# Tuning a minibinder against HypA

The binder covers a mostly helical surface of the hydrogenase maturation factor HypA from Bacillales. This patch joins the target's N-terminus to a neighbouring helix and the loop leading into it, mixing hydrophobic side chains with acidic ones.

Target sequence: MHELSIAHSLVELAMEAAENSGIKQVKALYLKLGALSGVVKEALEFSFDVVVQGTPLEGAKLIIEDVPVKVFCPDCQEARILPEPFPMRCPVCGTKTGQVLAGREMELYALEGGEENARDGVESSNCRNSSECSEEK

Starting minibinder, 77 residues: DREVRLRLVDMFFELWALLRRRGDRRKARKKMRAFVALLRGHGFSERAYRLFEEAIDAFDDEAAFERAFERLRRLVQ

All structures and binding effects here are model predictions, and experiments might show something different.

The binder meets HypA with its first two helices. Each candidate makes one or more replacements in the running best, which begins as the starting design.

## 1. F35M

F35M ranks far worse than the starting design. The binder's F35, on helix 2, rests against target F46, and with methionine the binder cannot be placed reliably. A flexible chain is probably a poor substitute for ring-to-ring packing.

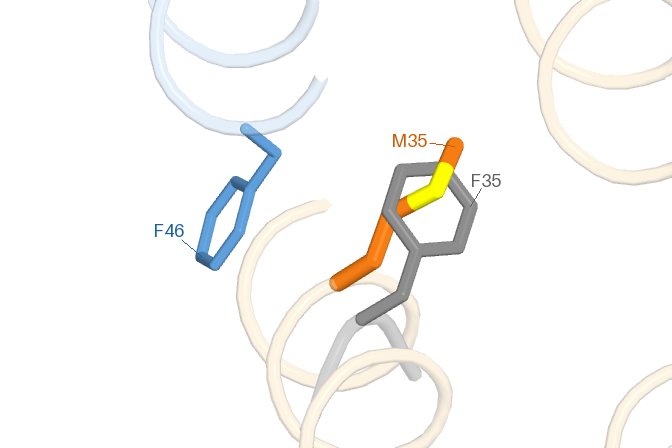
F35M beside target F46, with the old side chain in gray, the new one in orange and target residues in blue. Dashes in these pictures mark polar contacts in a single prediction; the text follows the consensus of the predictions, so the two can differ.

## 2. F13Y

F13Y is predicted to be strongly deleterious. Binder F13, on helix 1, has no lasting contact with HypA, yet adding a hydroxyl leaves the complex uncertain. The contacts do not explain this, though the binder's own fold may be affected.

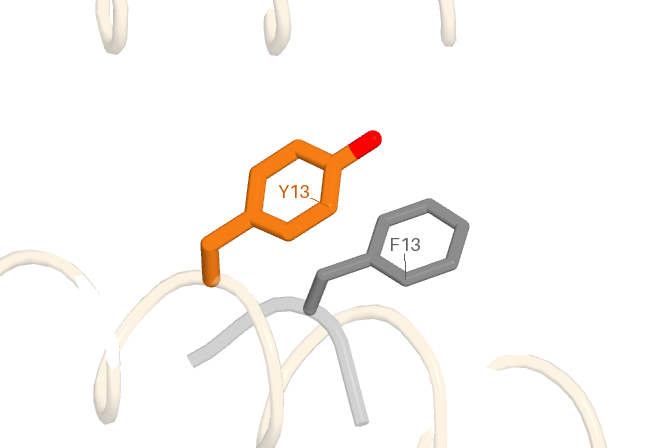
F13Y, with no target residue near enough to draw.

## 3. E14Q

With E14Q, predicted affinity is lower. On helix 1, E14 lies against target M1 and hydrogen-bonds to its backbone. Glutamine touches target L4 instead, and binder K31 loses its packing against target F46. The acid may help hold the target's N-terminus.

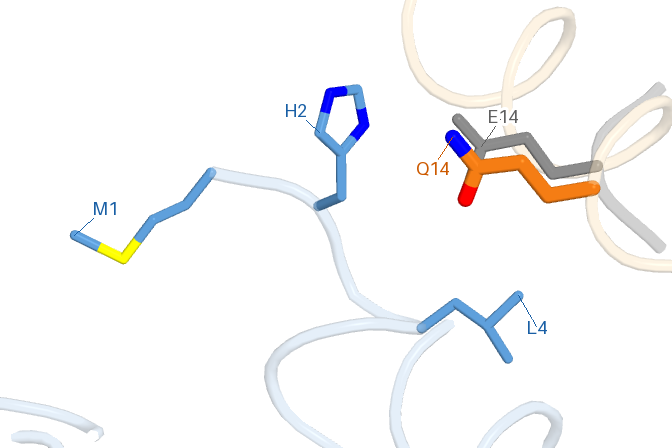
E14Q with target M1, H2 and L4.

## 4. A34F

A34F is inferior by the score. The small A34 on helix 2 already touches target F46, and the variant has no dependable binding mode. The added ring may crowd this spot.

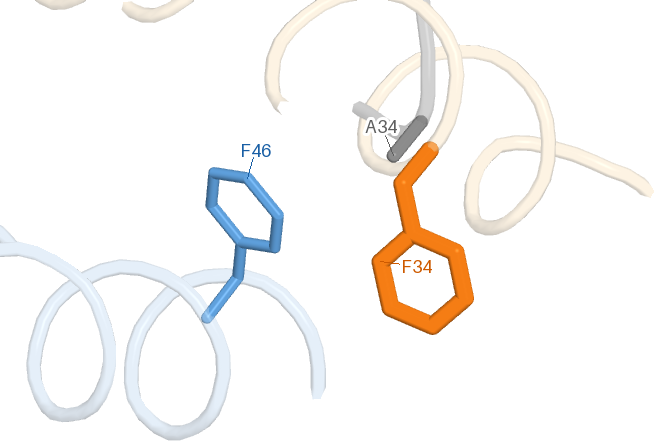
A34F next to target F46.

## 5. K31Y

The predicted effect of K31Y is strongly negative. K31, on helix 2, packs against target F46 and forms a salt bridge with target D49. Tyrosine cannot supply the positive charge, which may be why the binder's placement becomes unclear.

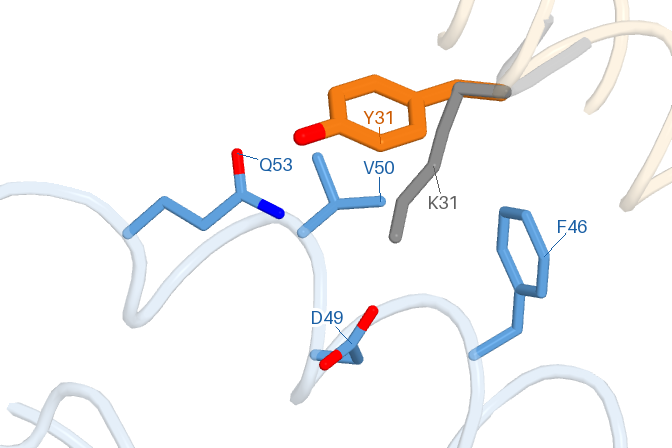
K31Y laid onto the earlier design's pose, with target F46, D49, V50 and Q53.

## 6. R7Q/A34E

R7Q/A34E ranks better and becomes the running best. On helix 1, R7 forms a salt bridge with target E3 and a hydrogen bond to the backbone of target G38, whereas Q7 hydrogen-bonds to E3. Binder E34 lies against target F46, as alanine did. This candidate alone cannot show which replacement helps.

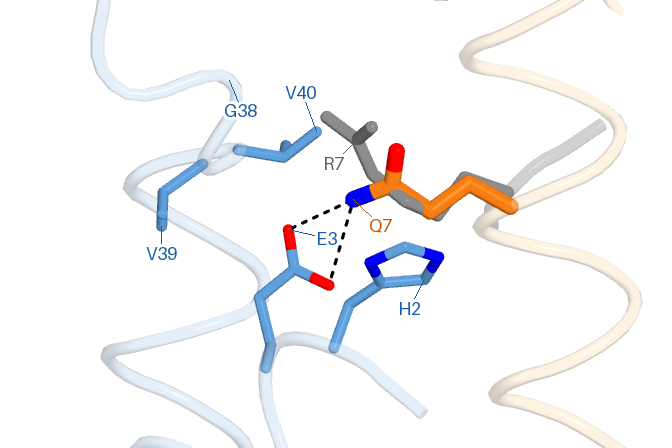
R7Q with target H2, E3, G38, V39 and V40.

## 7. H42Y

H42Y is predicted to be neutral and is not kept. The binder's H42, on helix 2, only grazes target V40 and E42. Tyrosine packs against V40 and hydrogen-bonds to E42, but the cost of drawing polar groups out of water may cancel the gain.

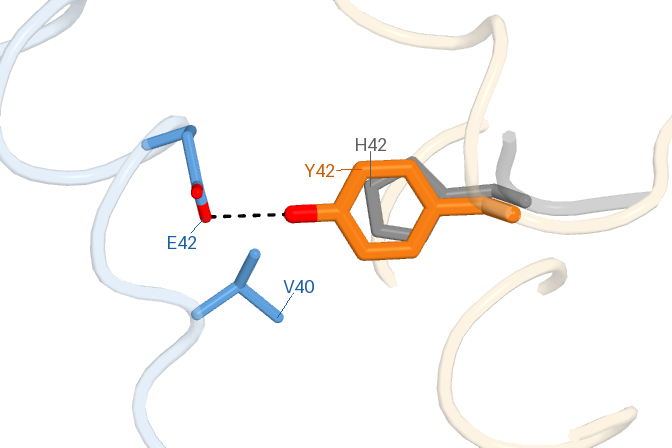
H42Y beside target V40 and E42.

## 8. L15A

Predicted affinity is much lower with L15A. From helix 1, L15 reaches target F46 and V50. Alanine probably leaves a gap between these hydrophobic surfaces, and no convincing complex emerges.

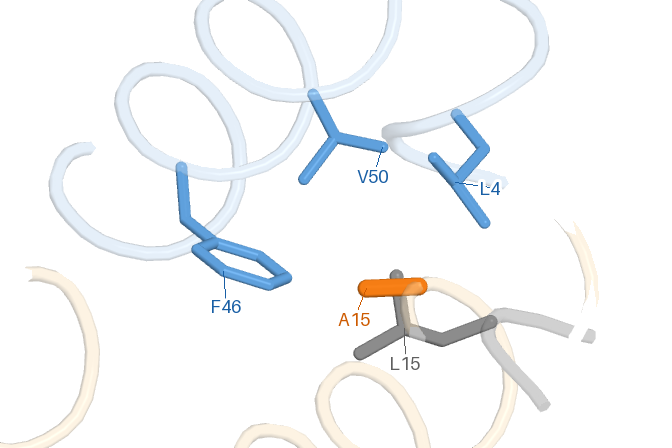
L15A with target L4, F46 and V50.

## 9. Q7R

Q7R ranks about level with the running best, so Q7 stays. Arginine restores the salt bridge to target E3 and the bond to target G38's backbone, while binder L15 gains contact with target L4, all without net benefit.

This candidate differs from the start only by A34E, which points to that replacement as the source of the earlier gain. The contacts do not say why, since both alanine and glutamate touch target F46.

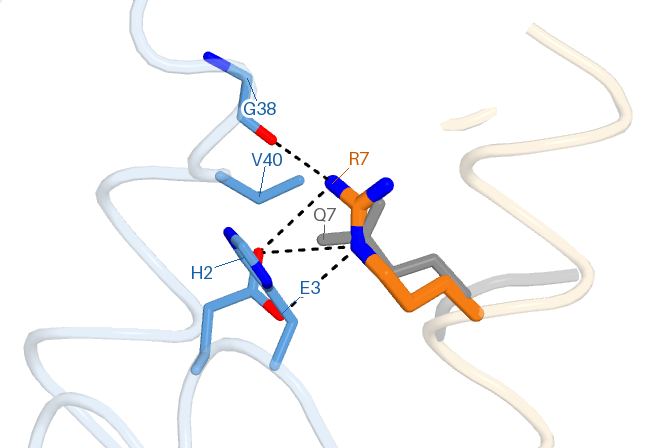
Q7R with target H2, E3, G38 and V40.

## 10. L18I

L18I has a negative predicted effect. L18, on helix 1, brushes target H8 and V50, while isoleucine settles against target L4. Isoleucine branches close to the backbone and suits helices less well, which may outweigh the new contact.

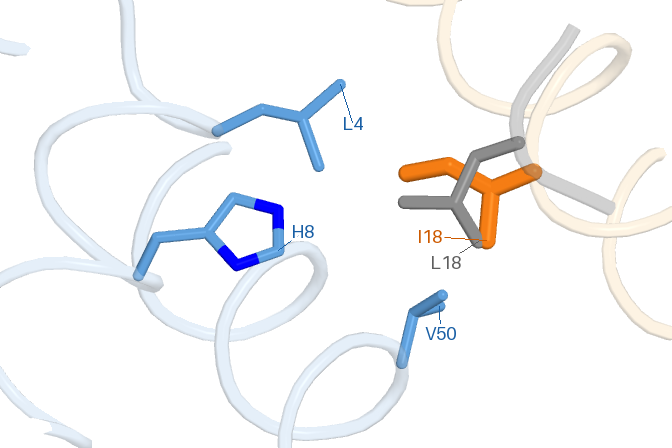
L18I near target L4, H8 and V50.

## 11. E14V/K31L

E14V/K31L is far inferior by the score. In the running best, E14 touches target M1, while K31 lies along target F46 and V50 and pairs with D49. With both charges gone, the docking is unresolved, and either replacement could be responsible.

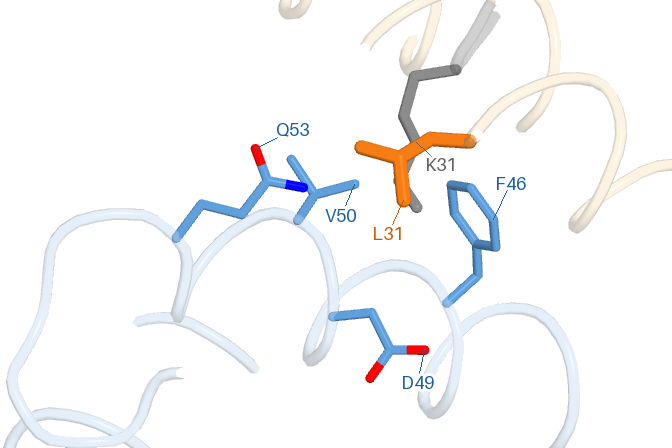
K31L with target F46, D49, V50 and Q53.

## 12. M11R/K31E

M11R/K31E ranks far worse. M11, on helix 1, nestles against target L4, A43 and S47, a largely nonpolar site for arginine's charge. Glutamate at binder position 31 would face the like-charged target D49. Either mismatch could explain why no reliable complex is predicted.

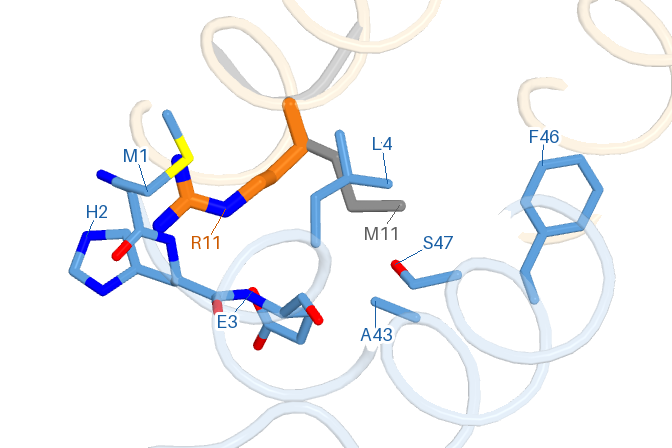
M11R laid onto the earlier design's pose, with target residues including L4, A43 and S47.

## 13. K31R/F35I

K31R/F35I is predicted to be highly deleterious. Both original side chains touch target F46, and the variant's position is uncertain. Arginine keeps the charge that pairs with target D49, so the lost ring is a plausible cause, as with F35M, but the two effects are not separated.

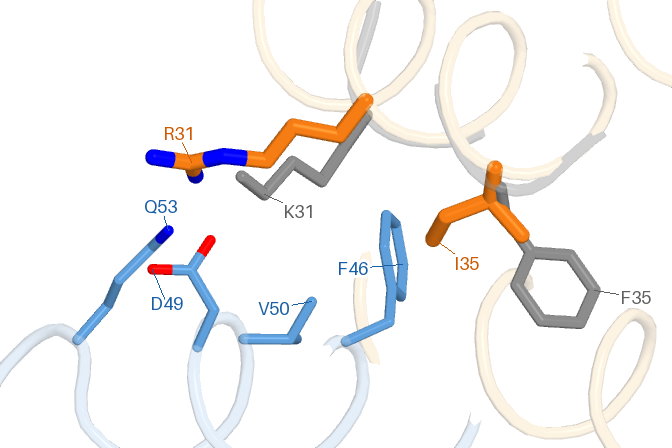
K31R/F35I laid onto the earlier design's pose, with target F46, D49, V50 and Q53.

## 14. L15M/F35I

For L15M/F35I, predicted affinity is far lower. Binder L15 and F35 approach target F46 from different helices, and changing both leaves no well-defined complex. The new side chains are also hydrophobic, suggesting that shape matters at one or both positions.

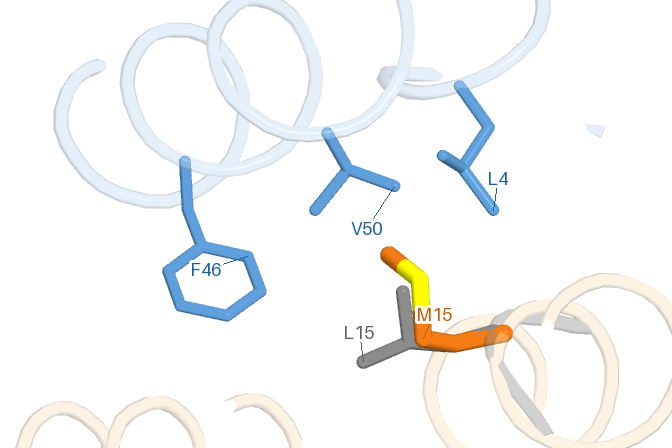
L15M with target L4, F46 and V50.

## 15. Q7L/E14W

The predicted effect of Q7L/E14W is sharply negative. Leucine cannot make Q7's hydrogen bond to target E3, and tryptophan may be too bulky for E14's place beside target M1. The modelled arrangement is unreliable, and neither replacement can be singled out.

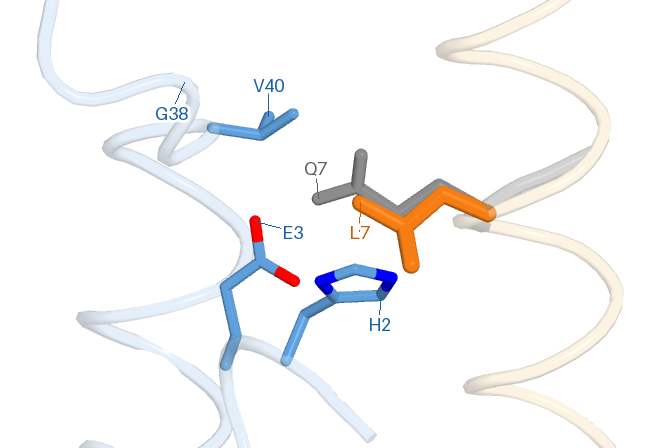
Q7L laid onto the earlier design's pose, with target H2, E3, G38 and V40.

## 16. H42F

H42F is superior by the score and is carried forward. Where histidine made glancing contact, phenylalanine packs against target V40 and E42. Since tyrosine was neutral, this site seems to reward a nonpolar ring with no hydroxyl to accommodate.

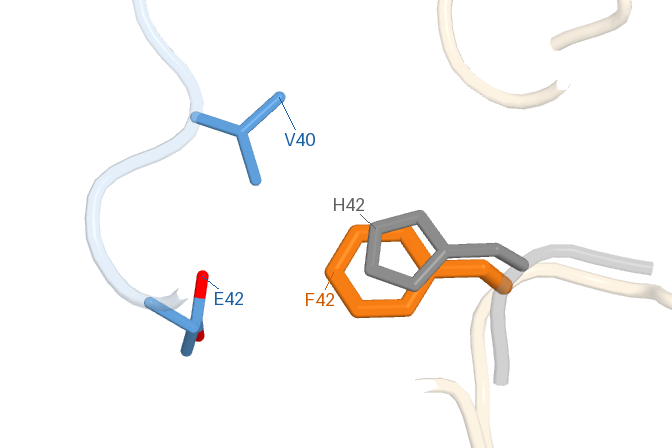
H42F beside target V40 and E42.

## 17. M11L

M11L is predicted to be beneficial and joins the running best. Methionine touched target L4, A43 and S47. Leucine keeps only A43, while binder L18 now packs against target L4. A less flexible, helix-friendly side chain may let helix 1 seat more snugly.

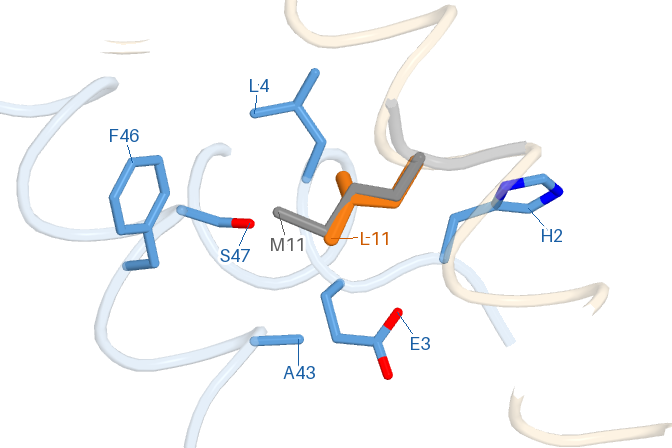
M11L with target residues including L4, A43, F46 and S47.

## The final design

The best design overall carries R7Q/M11L/A34E/H42F. It ranks far better than the start, and its interface is predicted with confidence.

Final sequence: DREVRLQLVDLFFELWALLRRRGDRRKARKKMREFVALLRGFGFSERAYRLFEEAIDAFDDEAAFERAFERLRRLVQ

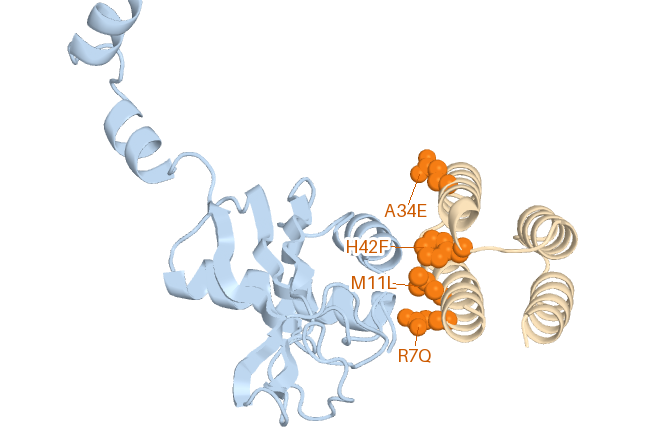
The final complex, with HypA in pale blue, the binder in pale orange and side chains that differ from the start as orange spheres.

## What HypA wants from a binder

The predictions favor a close fit around target F46, supplied by binder L15, K31, E34, F35 and L38. They support keeping leucine at 15, the aromatic ring at 35 and lysine at 31, which combines packing with a salt bridge to target D49. Position 34 does better with glutamate than with alanine, and worse with phenylalanine.

Around that centre, the predictions favor leucine at binder position 11 against target A43, and phenylalanine at binder position 42 against target V40. Position 7 accepts glutamine or arginine, both able to bond with target E3. Binder L8 and R22 touch target V40 and V50 respectively, though they, like L38, are untested.

The binder changes to avoid, on these predictions, are shrinking L15, removing the ring of F35, giving up the charge of K31 or E14, and putting isoleucine at 18 or tyrosine at 13. Extra polar contacts do not by themselves raise predicted affinity.